# Substitutions in a nanobody directed at a Nocardioides HIT domain-containing protein

An isoleucine on a helix of the target, touched by two different loops of the starting nanobody, marked this site on a HIT domain-containing protein from Nocardioides. All structures and binding changes described here were computed, and none was checked by experiment.

Target sequence: MSATSDDCIFCTIVAGEIPADVIGRSEHAIAFKDLNPQAPFHALVVPLDHHENVAASAAADPAVIGHLVALADTVARESGNPDYRLVANTGAAVGQSVFHTHFHVLGGSSRMSESLI

Starting nanobody (VHH): QVQLVESGGGLVQAGGSLRLSCAASGNGFYIYSMGWYRQTPGSQRELVATISMGFAPGAGNTNYVDSVKGRFTISGDNAKNTVYLQMSSLKPEDTAVYYCNLNAIILRKREEYDYWGQGTQVTVSS

Predicted structure:
């Protein structure tokens, strides 16, 4: 069992202790749908090990970033969204509200081609 | 332990505006739904608005009672554990005590809990 935190909702989801709409798993990561989608397809890809953000995960094990991206691509394509945006927010000032590394996978919206923000 | 602090109530003339806020403080919880309810003396507490919380910044899934649609806007800030109710075009019938409500998971217990604020008075005069 790798690093975990008792105060982290994503650690609780990874452990299977509360329900989530899981749409993919790998040896290193889990993917589940956001409760409040911001696009027609909106999922989270989360490493099993707890680190506060993408930079911290990369510092601990750079390979995990590749695992996250690979699972993100898999679940997006399987959901019919070969075109998607991958977002990681680092810090509360830019909207990070859960301090466990995750990528948002966003697809199915033509508005994303109009601006970055 | 989750503690709720409501603010922003007061006296306002009809047609005016107020912004209510409710901040949750404490550790070890995750908030998945927030809302506002109101109550007049002798009546049951009624839903005003709710917002479902997701893991990204942005507008949540909102629900409003018909009598406030188009006049009130609920919003949330997940990073601050805070919910807001922007009230516009206020009418005397909006006079009530407004209660903040939130639903949270206490992470160590893996259990859901329902929390209420103490209420803030909104009075709309003619």
């Amino acid at each position: 069992m790798s690093a975990t935190s008792d105060d982290c909702i994503f650690c609780t989801i990874v452990a299977g202790e509360i329900p989530a709409d899981v749409i993919g798993r790998s040896e290193h990561a889990i993917a589940f749908k956001d409760l409040n989608p911001q696009a027609p397809f909106h999922a989270l890809v989360v490493p099993l090990d707890h680190h506060e953000n993408v930079a911290a995960s990369a510092a601990a094990d750079p390979a995990v970033i590749g695992h996250l991206v690979a699972l993100a691509d898999t679940v997006a394509r399987e959901s019919g969204n070969p075109d998607y945006r991958l977002v990681a927010n680092t810090g509360a000032a830019v909207g990070q509200s859960v301090f466990h590394t995750h990528f948002h996978v966003l697809g199915g919206s033509s508005r994303m081609s109009e601006s970055l923000i | 332990q989750v503690q709720l602090v409501e603010s922003g109530g007061g006296l306002v003339q009809a047609g005016g505006s107020l912004r209510l806020s409710c901040a949750a403080s404490g550790n070890g919880f995750y908030i998945y739904s927030m809302g506002w309810y109101r109550q007049t003396p002798g009546s049951q507490r009624e839903l005003v608005a709710t917002i479902s919380m997701g893991f990204a910044p942005g507008a949540g899934n909102t629900n409003y009672v018909d009598s406030v649609k188009g006049r009130f806007t609920i919003s949330g800030d997940n990073a601050k554990n805070t919910v807001y109710l922007q009230m516009s075009s206020l009418k005397p019938e909006d006079t009530a005590v407004y209660y903040c409500n939130l639903n949270a998971i206490i992470l160590r217990k893996r259990e859901e809990y329902d929390y209420w604020g103490q209420g803030t008075q909104v009075t709309v005069s003619s």

Residues were numbered sequentially along each chain, without an antibody numbering scheme. The isoleucine, target I9, lay against binder Y30 in CDR1 and L107 in CDR3. Binder F55 in CDR2 sat among target F10, D34, L35, L44 and V98, while binder R110 in CDR3 paired with target E17. Each round was compared with the parent, the best design up to that point.

## Round 1: S52D/G58K

The CDR2 pair S52D/G58K was predicted to impair binding severely. In the parent, binder S52 made a backbone hydrogen bond to target N36, and binder G58 grazed target Q38. The variant could not be placed reliably, so the effects of the two new charges remained unresolved.

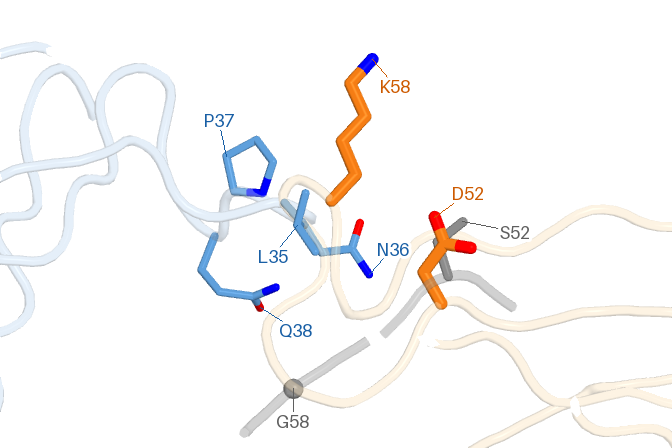
S52D/G58K overlaid on the parent's pose, with old side chains in gray, new ones in orange and target L35, N36, P37 and Q38 in blue. Here and below, any dashes link polar atoms that lie close in one sampled model; the text goes by what most predictions agree on, which may be fewer bonds.

## Round 2: L107H

Computed binding went down with L107H. The CDR3 leucine had rested against target D7, C8 and I9, whereas the histidine variant had no dependable pose. A polar, rigid ring may suit this surface less well than an aliphatic side chain.

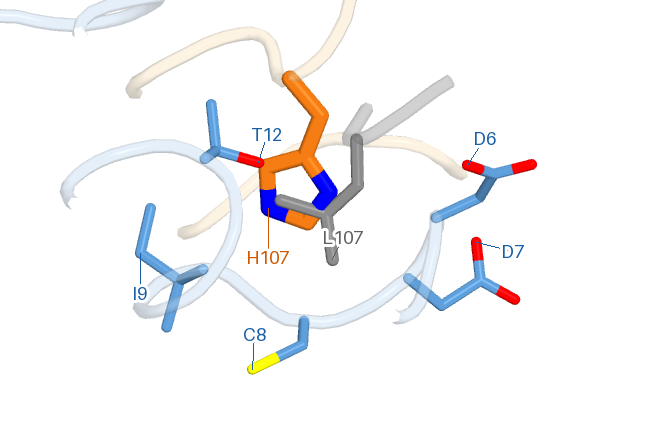
L107H beside target D7, C8 and I9.

## Round 3: A59Q/L107F

A59Q/L107F was inferior by the score. In CDR2, binder position 59 lost its backbone hydrogen bond to target Q38. Binder F107 retained the leucine's contacts, and F55 gained packing against target I9. The missing hydrogen bond may have mattered, but this round did not separate the substitutions.

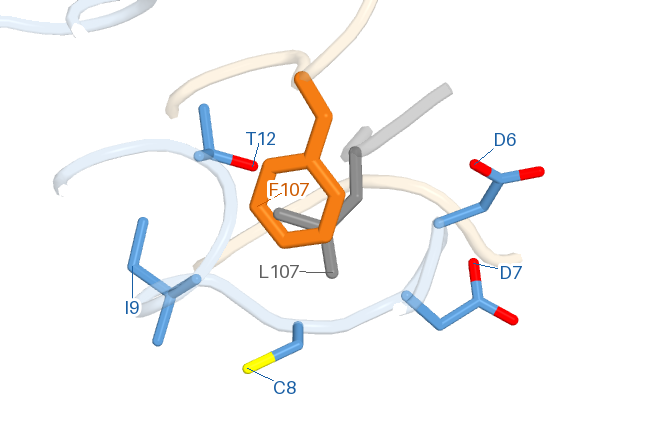
L107F with target D7, C8, I9 and T12.

## Round 4: S52D/I105V

The modelled interaction became much weaker with S52D/I105V. Binder S52 had bonded to target N36, while I105 in CDR3 only brushed target I9 and I18. No reliable pose emerged. Suspicion fell on D52, shared with round 1 and possibly unwelcome near acidic target D34, but it had not been tested alone.

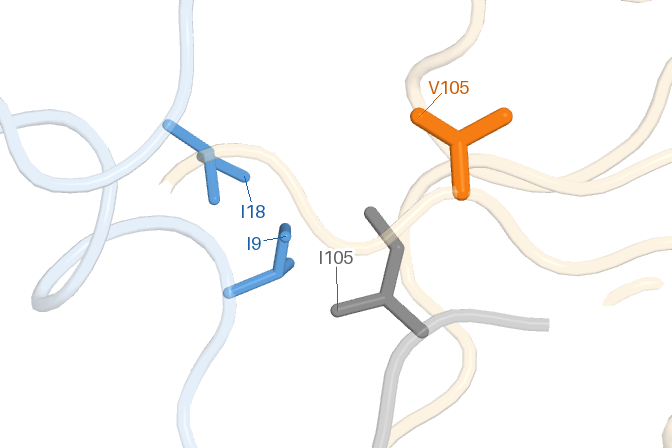
I105V superimposed on the parent's pose, near target I9 and I18.

## Round 5: R110E

R110E was expected to reduce affinity. The binder's arginine had packed against target T12 and E17 and formed a salt bridge with the latter. Although the variant's placement was uncertain, reversing the charge probably replaced that attraction with repulsion between carboxylates.

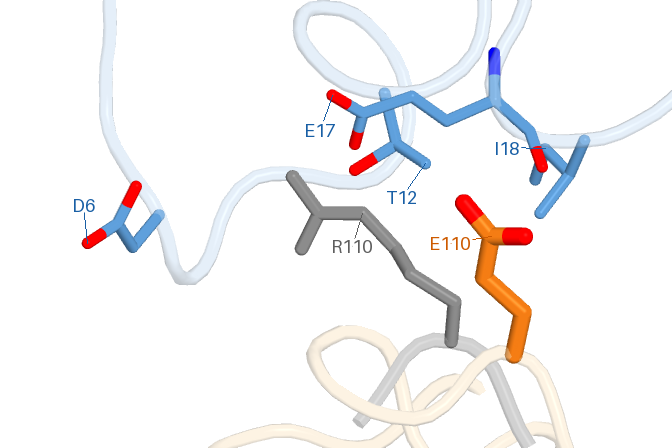
R110E with target T12, E17 and I18.

## Round 6: S52R

S52R was predicted to improve binding and was carried forward. The serine's backbone hydrogen bond to target N36 gave way to a bond from binder R52 to the backbone of target L35. Arginine's length and hydrogen-bond donors plausibly gave it better access to this loop.

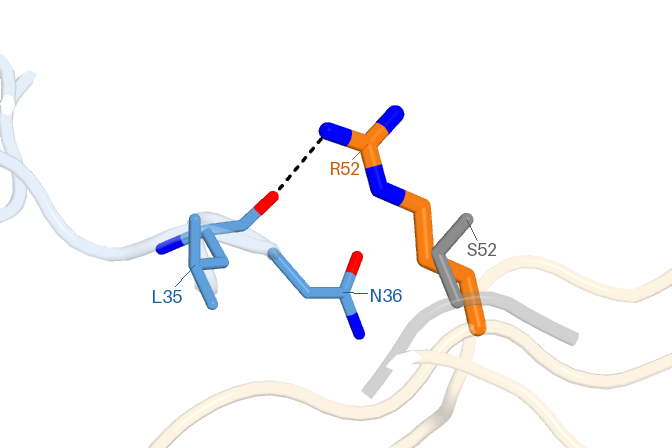
S52R beside target L35 and N36.

## Round 7: G58Y/L107P

Computed binding fell sharply with G58Y/L107P. The parent's G58 had skimmed target Q38, and its L107 had covered target D7, C8 and I9. The variant had no trustworthy pose. Tyrosine could have crowded CDR2, proline could have distorted CDR3, or both could have contributed.

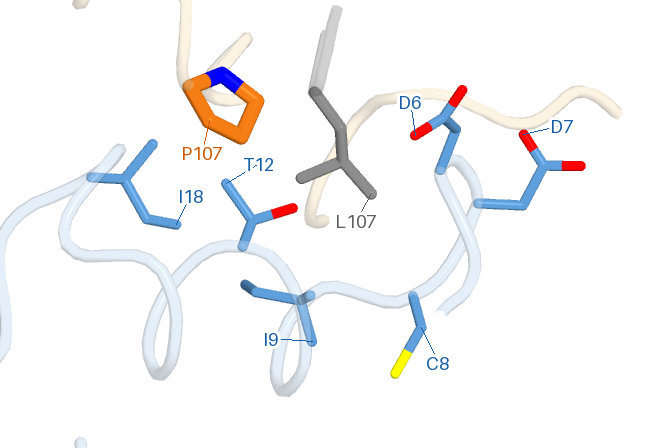
L107P laid over the parent's pose, with target D7, C8 and I9.

## Round 8: A59L/R110K

A59L/R110K was superior by the score and became the parent. Binder L59 kept a backbone hydrogen bond to target Q38 but lacked the one that A59 had by then made to target N36. Binder K110 preserved the salt bridge to target E17 and packing on I18, while releasing T12. Elsewhere, binder Y30 gained contact with target V98. These mixed changes did not clearly explain the gain or assign it to either substitution.

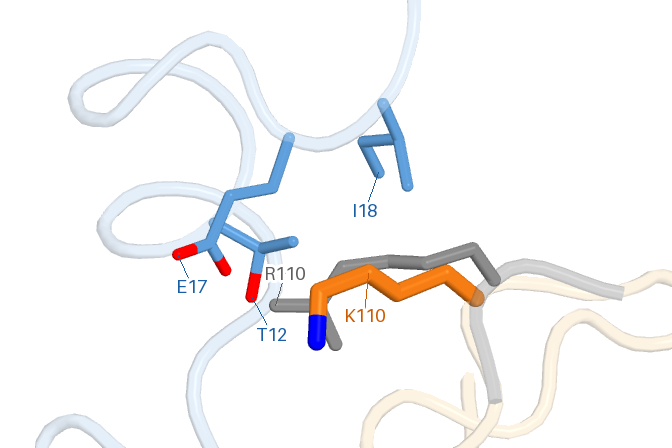
R110K near target T12, E17 and I18.

## Round 9: L107F

On its own, L107F weakened the modelled interaction. Phenylalanine met target D7, C8 and I9 as leucine had, but binder K110 lost its packing against target I18. The larger ring may have shifted CDR3, suggesting that shape mattered here as well as hydrophobicity.

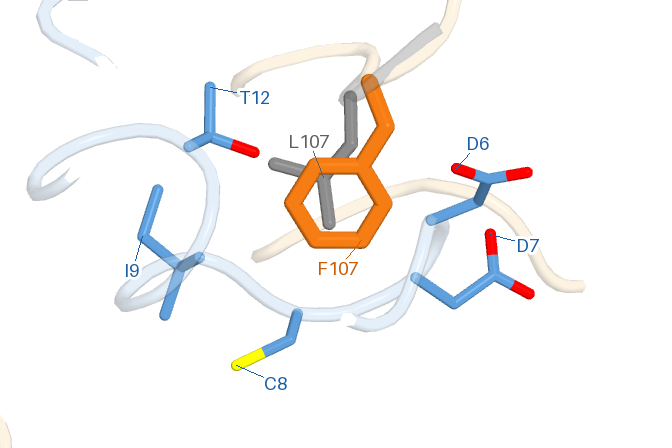
L107F alongside target D6, D7, C8 and I9.

## Round 10: G58N

G58N was expected to reduce affinity greatly. Binder G58 had only marginal contact with target Q38, and the variant could not be positioned with confidence, so contacts offered no explanation. CDR2 may need glycine's small size or backbone freedom, which would also fit the earlier variants carrying lysine or tyrosine here.

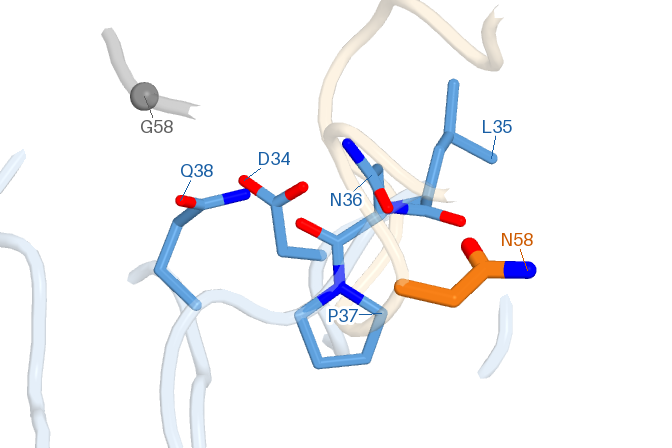
G58N overlaid on the parent's pose, beside target N36, P37 and Q38.

## Round 11: F55M

F55M was far inferior by the score. Methionine kept the backbone hydrogen bond to target D34 and packed against F10, D34, L44 and V98, but no longer reached I9 or L35. Binder Y32 also lost contact with target I9. A flexible chain apparently filled this largely hydrophobic pocket less completely than the broad aromatic ring.

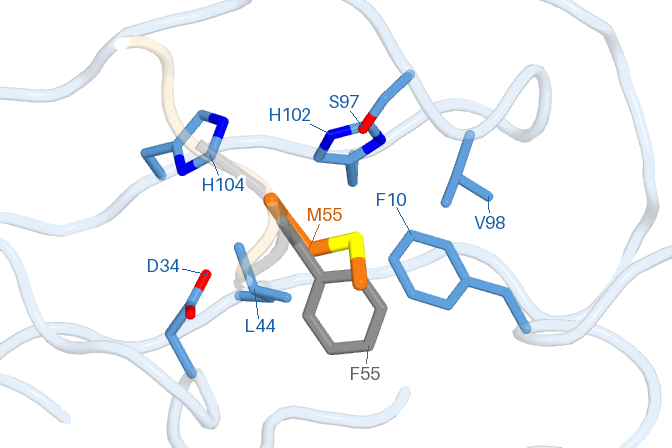
F55M among target F10, D34, L44 and V98.

## Round 12: Y32S/L107G

A large drop in computed binding followed Y32S/L107G. Binder Y32 in CDR1 had lain against target I9 and L35, and binder L107 against target D7, C8 and I9. No credible pose was obtained. Both substitutions removed nonpolar surface around target I9, a likely cost that could not be divided between them.

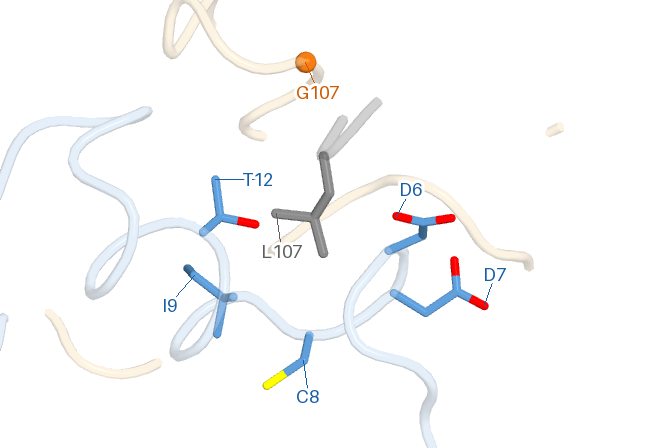
L107G placed on the parent's pose, with target D7, C8 and I9.

## Round 13: Y30R

Y30R was predicted to impair binding markedly. The CDR1 tyrosine had spanned target I9 and V98, and the arginine variant lacked a reliable placement. Despite its length, a charged side chain was probably a poor partner for these aliphatic residues.

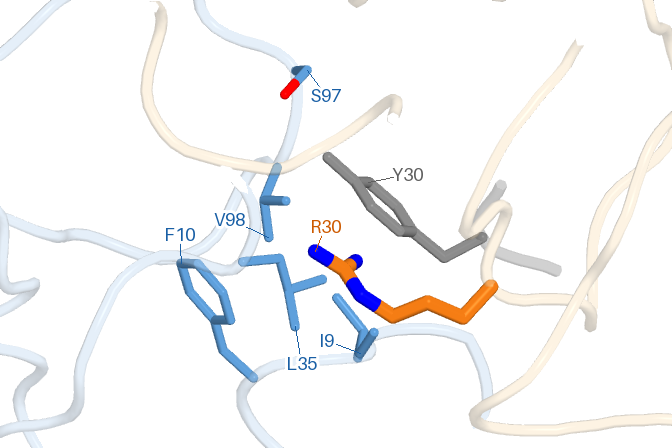
Y30R superimposed on the parent's pose, near target I9, F10, L35 and V98.

## Round 14: Y30T

With Y30T, the modelled interaction became far weaker. The pose was uncertain, but the binder's short, branched threonine was unlikely to bridge target I9 and V98 as the tyrosine ring had.

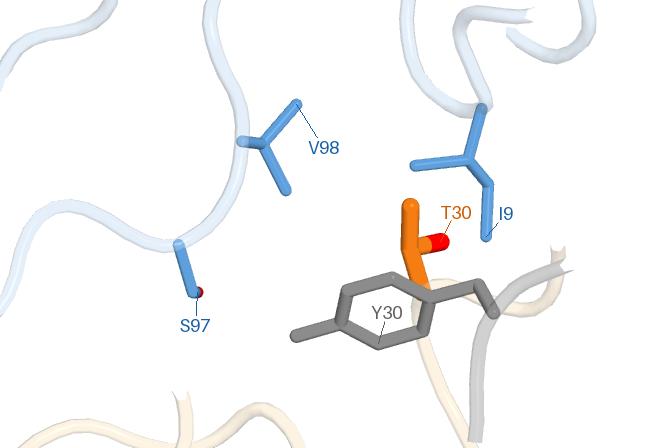
Y30T laid over the parent's pose, with target I9, S97 and V98.

## Round 15: Y30S

Y30S sent computed binding down steeply. It too gave no dependable pose to compare with the tyrosine's packing on target I9 and V98. Neither a small hydroxyl-bearing residue nor a long charged one had replaced binder Y30, pointing to the ring as the useful feature.

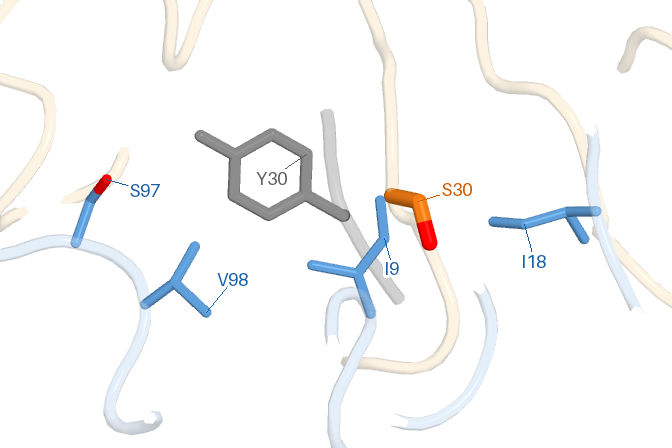
Y30S overlaid on the parent's pose, beside target I9, I18 and V98.

## Round 16: F55L/A56S

F55L/A56S was expected to reduce affinity substantially. Binder L55 still touched target F10, L44 and V98, but lost I9, L35 and D34, including the backbone hydrogen bond. Binder Y32 again lost target I9. Binder S56 formed hydrogen bonds to target D34, H42 and H104, which alanine had scarcely touched. The new bonds either failed to offset the missing ring or carried a cost of their own.

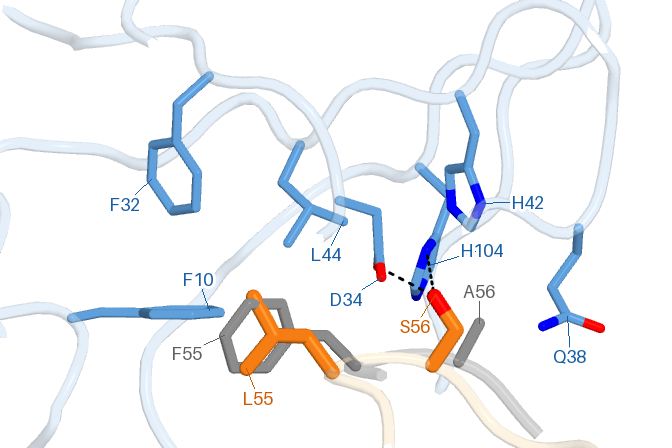
F55L/A56S among target F10, D34, H42, L44 and H104.

## Round 17: G54S

G54S strengthened the modelled interaction and was retained. The CDR2 glycine had made only glancing contact with target D34, L35, N36 and S97. Serine hydrogen-bonded to target D34 and packed against N36 and Q38, while a backbone hydrogen bond to target N36 passed from binder R52 to M53. The small hydroxyl-bearing side chain seemed to fill spare room along this polar loop.

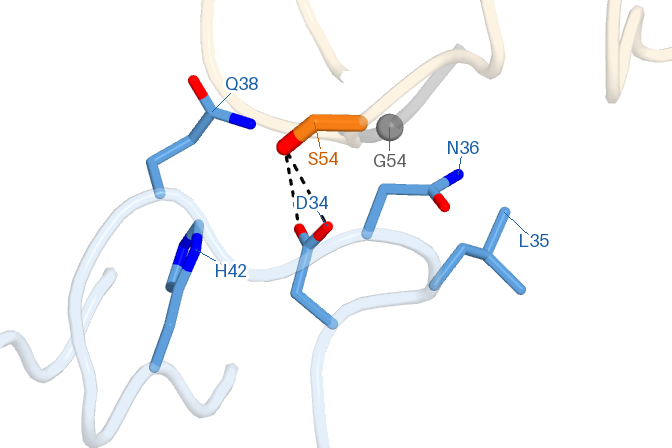
G54S with target D34, N36 and Q38.

## Round 18: A56V

A56V was much inferior by the score. Binder A56 in CDR2 had lightly touched target D34, Q38, H42 and H104, and the variant could not be placed reliably. A branched nonpolar group may have been too bulky for this polar recess.

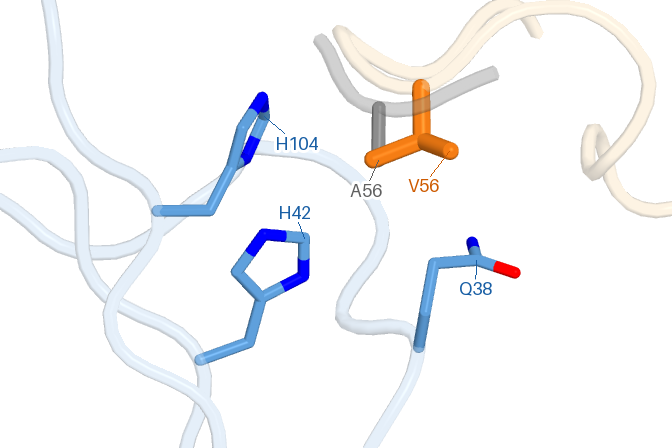
A56V near target Q38, H42 and H104.

## Final design: S52R/G54S/A59L/R110K

The best design came from round 17 and carried S52R/G54S/A59L/R110K. Its predicted binding was far stronger than that of the starting nanobody, and its interface was modelled with confidence.

Final sequence: QVQLVESGGGLVQAGGSLRLSCAASGNGFYIYSMGWYRQTPGSQRELVATIRMSFAPGLGNTNYVDSVKGRFTISGDNAKNTVYLQMSSLKPEDTAVYYCNLNAIILRKKEEYDYWGQGTQVTVSS

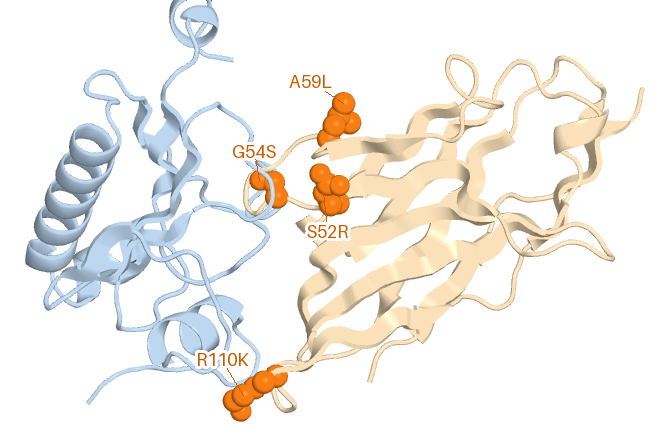
The whole final complex, with the target in pale blue, the binder in pale orange and the side chains of S52R/G54S/A59L/R110K as orange spheres.

## What the predictions favored

The predictions favored a closely fitted hydrophobic core. Binder F55 filled the pocket around target F10, F32, L35, L44 and V98, and joined binder Y30, Y32 and L107 around target I9. Single substitutions supported aromatic rings at binder positions 30 and 55, and leucine over either ring tried at 107. Binder Y32 was changed only in combination.

Around this core, the preferred binder residues were polar: arginine at 52 and serine at 54 for hydrogen bonds to the target loop from D34 to Q38, and a positive charge at 110 opposite target E17. Binder L59 and K110 were favored as a pair, without evidence for either alone.

The computed outcomes argued against replacing the core aromatics, putting an acid at binder position 110 or possibly 52, and enlarging binder A56 or G58. Sparse contact did not reliably signal free space: binder position 54 accepted a serine, whereas 56 and 58 were best left as alanine and glycine.